Nanobody replacements against a Flavobacteriaceae glycosyltransferase family 2 protein

Target sequence: MYFSLIIPVYNRPDEIRELLESLTETDYKLPFEVVIVEDGSSNTCRDVTDSFRLRLNISYYFKENSGPGDSRNFGMQNARGDYFLIFDSDCIIPKNYLSLHFV

Starting nanobody, numbered sequentially along the chain: QVQLVESGGGLVQAGGSLRLSCAASGSGIRVGNMGWYRQAPGKQRDFLAVINPGGITNYADSVKGRFTISRDNAKNTAYLQMNSLKVEDTAVYYCAARLVEDLDPDYWGQGTQVTVSS

The two are predicted to dock like this:
């Protein structure tokens, strides 16, 4: 069972930094993919995501701005996981969130 | 305590190939993600590629299709196959790794020079 966390983002590298930091603190011990979909941002989170590459398995995509629905669909189409979880970029993920969903 | 040693750098003509290796050594270590970065003179260090213990890879757009990261878990070694090299790939290439334990810092190698001549 392999999860992909789909996270659209638009011009909020600060939110992505907090979200990714919360994911590094997860108690979930199985692999998961973090799919970041940049929705045509001028202030991208690319450098932020690159700083987490040793801690998290991140797939980063940049596409033309077309809204969060399109970004979620783009993420799901490119994700490697069997199951998808979708988060807004401003979410903070509790340590036990992933482990509680899967035993 | 944990050491990363890069090898395989050197001088190569544009269009050529090089294969870099990074061996992680240390007593009782469990190596997590391993990655490759590079730094050209006067520029910040750039991410290139990363691979997790299960073999899942991710690449920077600038090298996708030209560079391939792989690993040998029994040897705690990561490799970077660099094809179709360009002059702009000239840089010091660094290996980085994280141990499985969450509190450990990132570990970095000394770097190996790659020079691509036209």
């Amino acid at each position: 069972m392999y999860f992909s966390l789909i996270i659209p983002v638009y011009n909020r590298p600060d939110e992505i930094r907090e979200l990714l930091e919360s994911l590094t603190e997860t108690d979930y011990k199985l692999p998961f993919e973090v799919v970041i979909v940049e929705d045509g941002s001028s202030n991208t989170c690319r450098d932020v995501t690159d700083s987490f590459r040793l801690r998290l398995n991140i797939s980063y995509y940049f596409k033309e701005n077309s809204g969060p629905g399109d970004s979620r669909n783009f993420g799901m189409q490119n994700a490697r996981g069997d199951y998808f979880l979708i988060f807004d970029s401003d979410c903070i993920i509790p340590k036990n969130y992933l482990s509680l969903h899967f035993v | 305590q944990v050491q990363l040693v890069e090898s395989g750098g050197g001088l190569v003509q544009a269009g050529g190939s090089l294969r870099l290796s990074c061996a992680a050594s240390g007593s009782g270590i469990r190596v997590g993600n391993m990655g490759w970065y590079r730094q050209a003179p006067g520029k910040q260090r750039d991410f290139l590629a990363v691979i997790n213990p299960g073999g899942i890879t991710n690449y920077a757009d600038s090298v996708k299709g030209r560079f391939t990261i792989s690993r040998d878990n029994a040897k705690n070694t990561a490799y970077l196959q660099m094809n179709s090299l360009k002059v702009e790939d000239t840089a010091v290439y660094y290996c980085a790794a994280r141990l499985v334990e969450d509190l450990d810092p990132d570990y970095w190698g000394q770097g190996t020079q790659v020079t691509v001549s036209s």

Every structure and binding outcome here is a computed prediction, and none is measured.

1. If the R98L mutant were built, would it beat the starting nanobody, our baseline? Probably not; it is predicted to fall short. Leucine keeps the binder's contacts with target Leu54 and Arg55 and removes a positive charge beside that arginine. But despite gains elsewhere, hydrogen bonds to target Arg80 and Ser59 disappear, which may outweigh the relief.

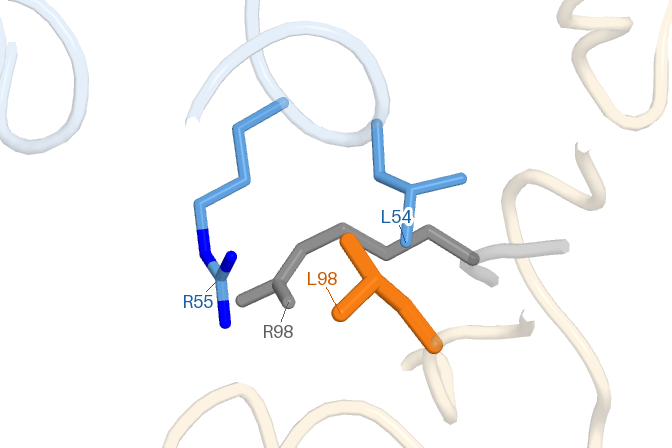
R98L beside target Leu54 and Arg55, with the old side chain gray, the new one orange and target residues blue. Each close-up shows one of several predicted models, with close polar atoms joined by dashes; the discussion ignores those that don't recur across predictions.

2. With N33E, T57W and N58Y, is binding tightened or loosened? Greatly loosened, by prediction. The original binder residues hydrogen-bond to target Arg53, Leu54, Asn57, Ile58, Ser59 and Arg80, whereas the mutant cannot be placed reliably. Larger side chains may disrupt that network.

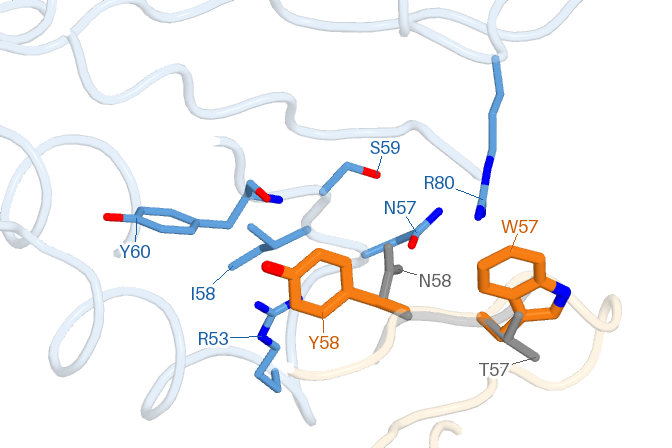
T57W and N58Y, laid onto the baseline pose, near target Asn57, Ile58, Ser59 and Arg80.

3. What is your verdict on N33D with R98K: tighter, looser or the same? Far looser, as modelled. Binder Asn33 and Arg98 both lie against target Leu54, and no convincing arrangement survives their replacement. Lysine preserves the charge, but aspartate cannot donate hydrogen bonds to the target backbone as asparagine can, a possible cause.

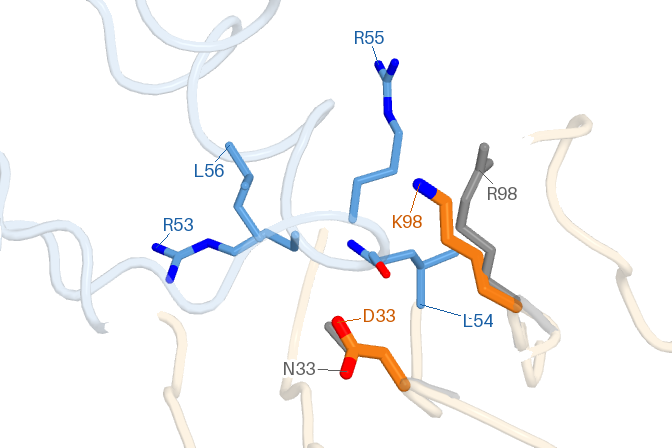
N33D and R98K, laid onto the baseline pose, near target Arg53 through Leu56.

4. We need a binder at least as good as the baseline; do N33S, R98I and D106E clear that bar? Yes, and they are predicted to surpass it. Binder Ser33 keeps the hydrogen bond to target Leu54's backbone, while binder Ile98, Glu106 and now Val50 rest against that leucine. Ile98 also meets target Arg55 without charge repulsion. Better packing may explain the gain, though no replacement earns sole credit. All three carry forward.

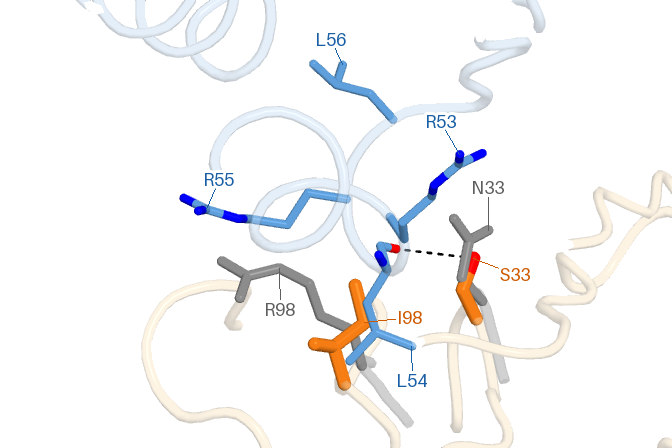
N33S and R98I beside target Arg53 through Leu56.

5. Is it true that V50A would impair recognition? True, according to the prediction. Binder Val50 sits against target Leu54, which alanine hardly reaches. New hydrogen bonds to target Asp50 and Arg53 apparently cannot make up for the lost hydrophobic contact.

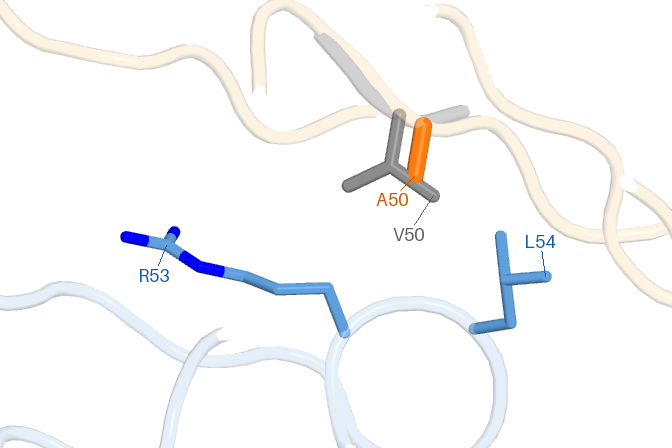
V50A beside target Arg53 and Leu54.

6. By your best estimate, do V50Y and I56Q strengthen, weaken or preserve binding? They are expected to weaken it sharply. No dependable complex emerges. Tyrosine may be too large for the space beside target Leu54, although glutamine also replaces an isoleucine that brushes target Tyr2, Asn57 and Arg80.

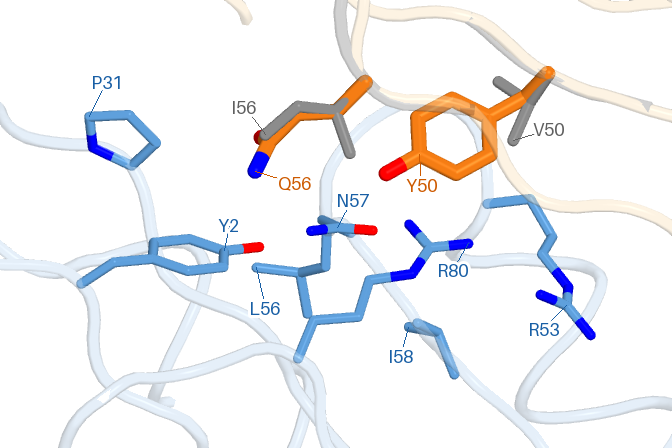
V50Y and I56Q, laid onto the baseline pose, near target Tyr2, Arg53, Asn57 and Arg80.

7. Would a mutant carrying S33D, I56G and I98V outdo the baseline? Probably not; it is predicted to fall far short. Its placement is uncertain. Aspartate puts a charge where serine bonds to target Leu54's backbone, while the other replacements trim hydrophobic side chains, and any of these could hurt.

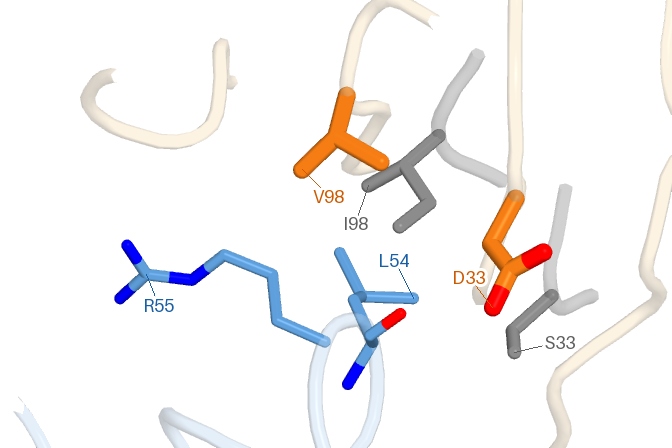
S33D and I98V with target Leu54 and Arg55.

8. Do S33G, I56L and L103W tighten or loosen binding? They loosen it greatly, as computed. Binder Leu56 settles against target Asn57, and the tryptophan adds target Thr24 and Glu25 to the existing Arg55 contact. Glycine, however, gives up serine's hydrogen bond and most of its contact with target Leu54, which may matter more.

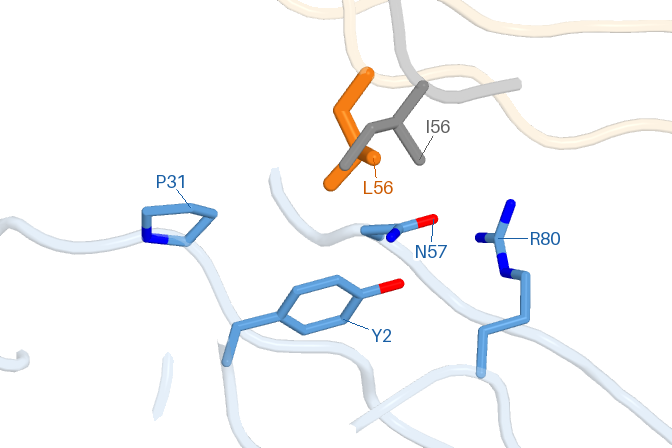
I56L near target Tyr2, Pro31, Asn57 and Arg80.

9. Tighter, looser or the same with S33D, G35Q and I56W? Much looser, by prediction. The mutant has no trustworthy placement. Aspartate again removes serine's hydroxyl, and glutamine adds bulk where binder Gly35 skims target Leu54. Crowding there or around the tryptophan is plausible.

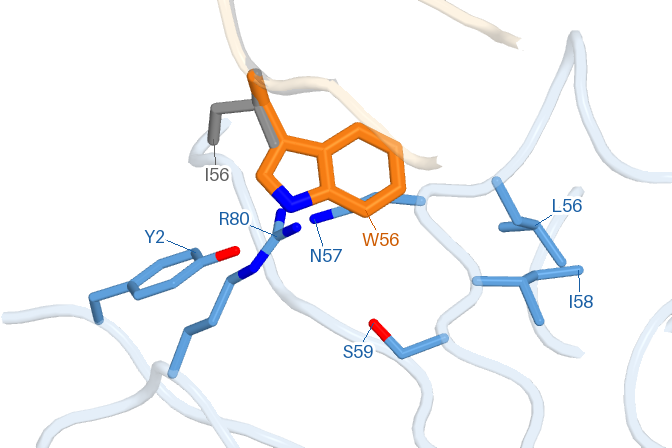
I56W, laid onto the baseline pose, near target Tyr2, Asn57 and Arg80.

10. Is the E106M mutant at least as good as the baseline? No, its predicted binding falls short. Methionine lies against target Leu54 as glutamate does, and binder Tyr37 even gains contacts with target Asp50 and Leu54. The contacts do not explain this loss.

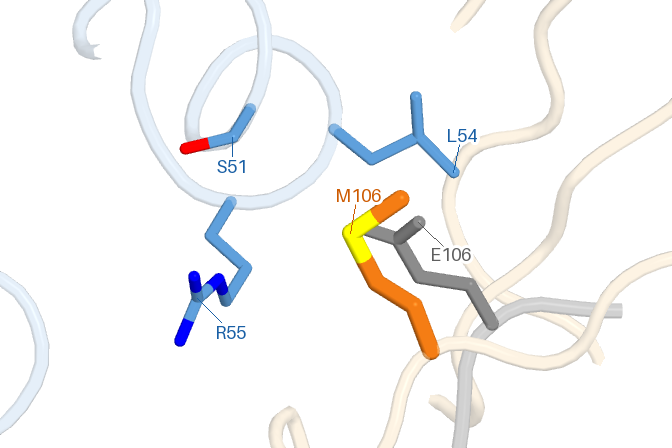
E106M beside target Ser51, Leu54 and Arg55.

11. True or false: A97P impairs recognition? True, and severely so in the prediction. Binder Ala97 only grazes target Leu54, yet the mutant cannot be positioned with confidence. Proline lacks a backbone amide hydrogen and restricts the chain, so it may distort the base of CDR3.

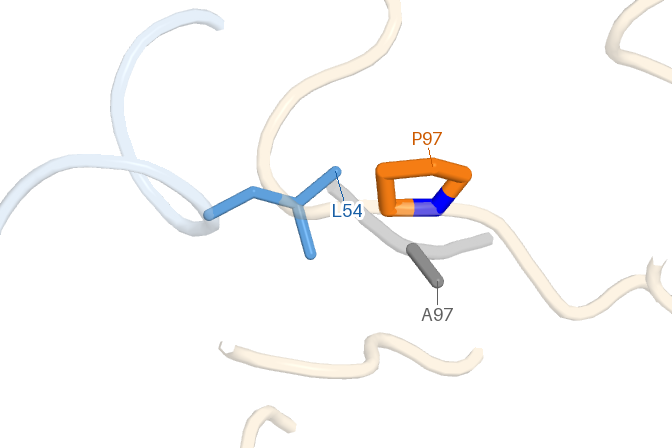
A97P, laid onto the baseline pose, near target Leu54.

12. Would you expect G55D with P105K to strengthen, weaken or preserve binding? Strengthen it, by this computed estimate. Neither position touches the target consistently, before or after. However, binder Val50 gains contact with target Arg53, and binder Asn52 hydrogen-bonds to that residue's backbone and leans on target Asn57. The benefit may be indirect, through loop shape. Both replacements join the baseline.

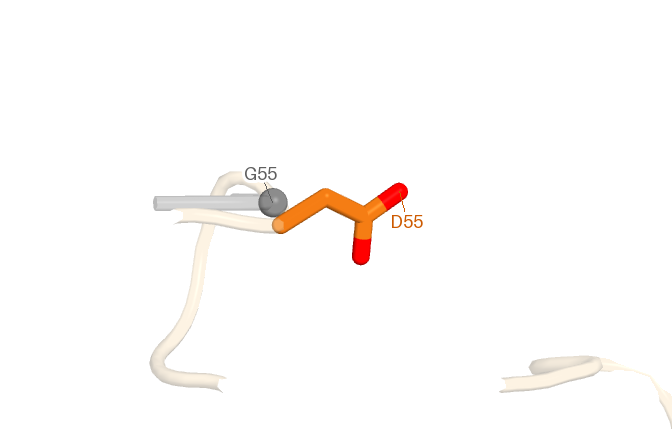
G55D, with no target residue close enough to draw.

13. If we built N52Y with N58D, would it beat this baseline? Probably not; modelled binding is far weaker. Binder Tyr52 adds hydrogen bonds to the backbone of target Leu56 and Ile58. Binder Asp58 forms a salt bridge with target Arg53 but forfeits asparagine's bonds to target Asn57, Ile58 and Arg80, and binder Thr57 also releases that last arginine. The original network seems worth more than the new bonds.

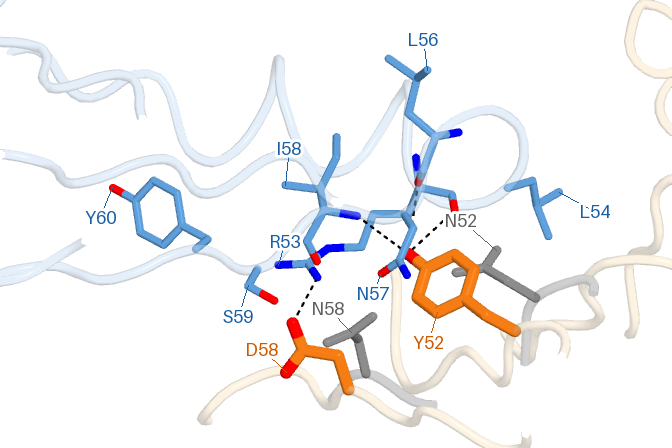
N52Y and N58D near target Arg53, Leu56, Asn57 and Ile58.

14. With V100P, is binding tightened or loosened? Seemingly neither, as predicted. Neither valine nor proline holds a lasting contact with the target, which may explain the tolerance, although binder Val50 slips off target Leu54. The baseline keeps Val100.

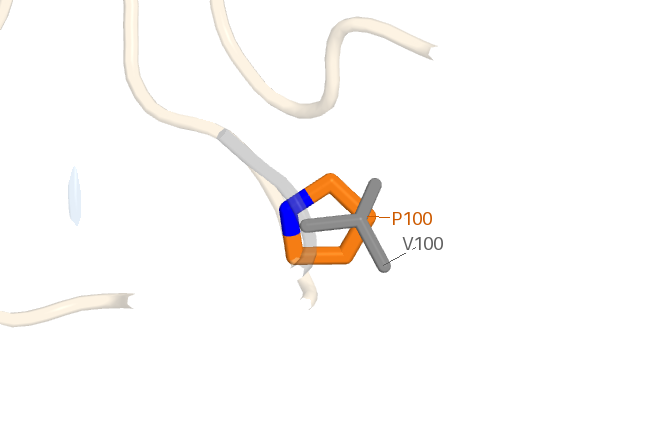
V100P, with no target residue close enough to draw.

15. What is your verdict on G35S with I56V? Looser, in the prediction. Both positions touch the target only lightly, before and after. Elsewhere, binder Val50 leaves target Leu54 and binder Thr57 loses its bond to target Arg80. A new hydrogen bond to target Asp50 and salt bridge to target Arg55 apparently do not compensate.

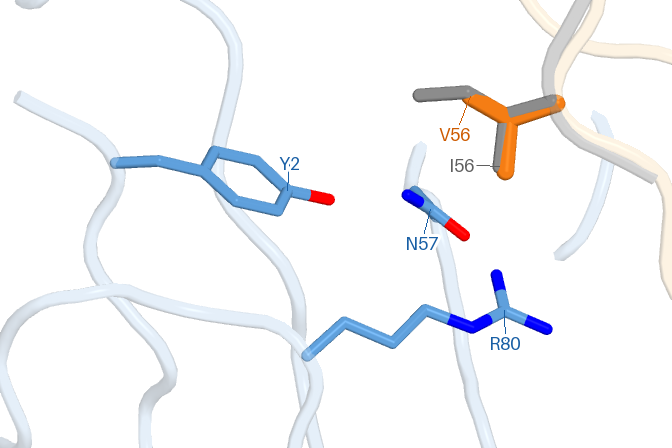
I56V near target Tyr2, Asn57 and Arg80.

16. Does T57V clear the bar set by the baseline? Yes, it is predicted to roughly match it. The hydrogen bond to target Arg80 comes from the binder's backbone, so the similarly shaped valine can keep it without a hydroxyl. The baseline retains Thr57.

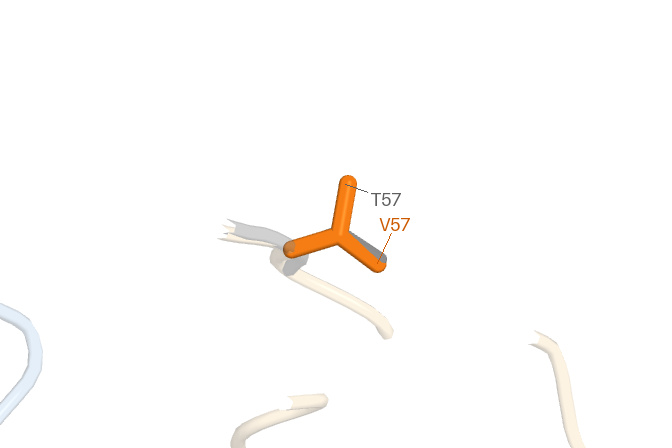
T57V, with no target residue drawn.

17. Suppose someone claims that N52R with I56R impairs recognition; is that true? True, and the predicted loss is large. Binder Arg52 bonds to the backbone of target Leu54 instead of Arg53, and binder Arg56 merely brushes target Pro31. Binder Thr57 and Asn58 lose bonds to target Arg80 and Asn57, respectively. Long, positive side chains may suit this arginine-rich surface poorly.

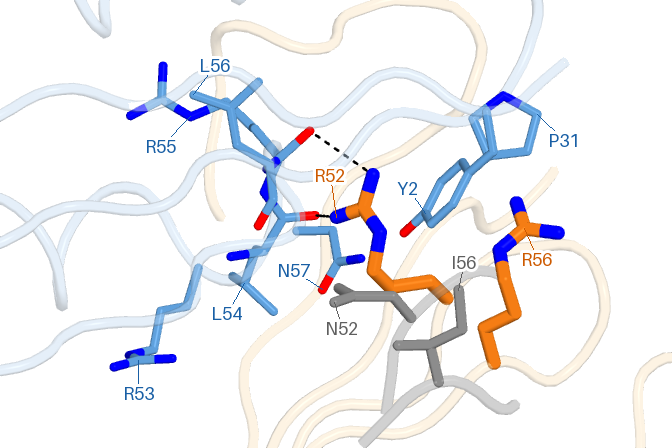
N52R and I56R near target Pro31, Arg53, Leu54, Leu56 and Asn57.

18. What is your best estimate for G32N: stronger, weaker or preserved binding? Stronger, as computed. Glycine makes no consistent target contact, while asparagine just reaches target Leu54. So light a touch hardly explains the gain, and an effect on CDR1 shape is possible. The replacement is kept.

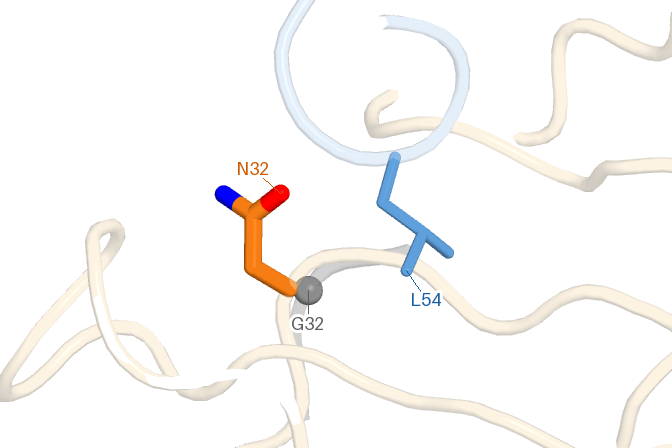
G32N beside target Leu54.

The best design overall carries G32N, N33S, G55D, R98I, P105K and D106E. It is predicted to bind far better than the start, with a confidently modelled interface.

Final nanobody: QVQLVESGGGLVQAGGSLRLSCAASGSGIRVNSMGWYRQAPGKQRDFLAVINPGDITNYADSVKGRFTISRDNAKNTAYLQMNSLKVEDTAVYYCAAILVEDLDKEYWGQGTQVTVSS

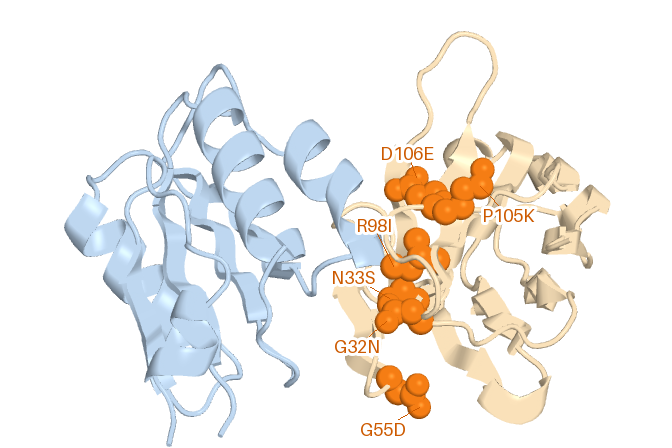
The whole final complex, with the target pale blue, the binder pale orange and side chains that differ from the start as orange spheres.

So what does this target want? The predictions favor close packing around target Leu54, supplied by binder Ser33, Val50, Ile98 and Glu106. That suggests a small hydrogen-bond donor at 33, a medium hydrophobic side chain at 50, and glutamate over methionine at 106. Isoleucine at 98 is supported only in combination, and leucine alone fares worse than arginine.

They also favor a polar network: binder Asn52 bonds to target Arg53's backbone, binder Asn58 to target Asn57, Ile58 and Arg80, and the backbone of binder position 57, whether threonine or valine, to target Arg80. Around these, binder Phe47 covers target Asp50 and Arg53, binder Gln44 bonds to target Asp47, and binder Asp104 pairs with target Arg55.

On the binder, the predictions disfavor alanine at 50 and proline at 97. Acidic residues or glycine at 33, larger residues at 35, bulky ones at 50 or 52, and replacements of Ile56 or Asn58 also look risky, though each appears only in combinations. Extra hydrogen bonds and salt bridges often accompany weaker predicted binding, so weigh each new contact against what it displaces.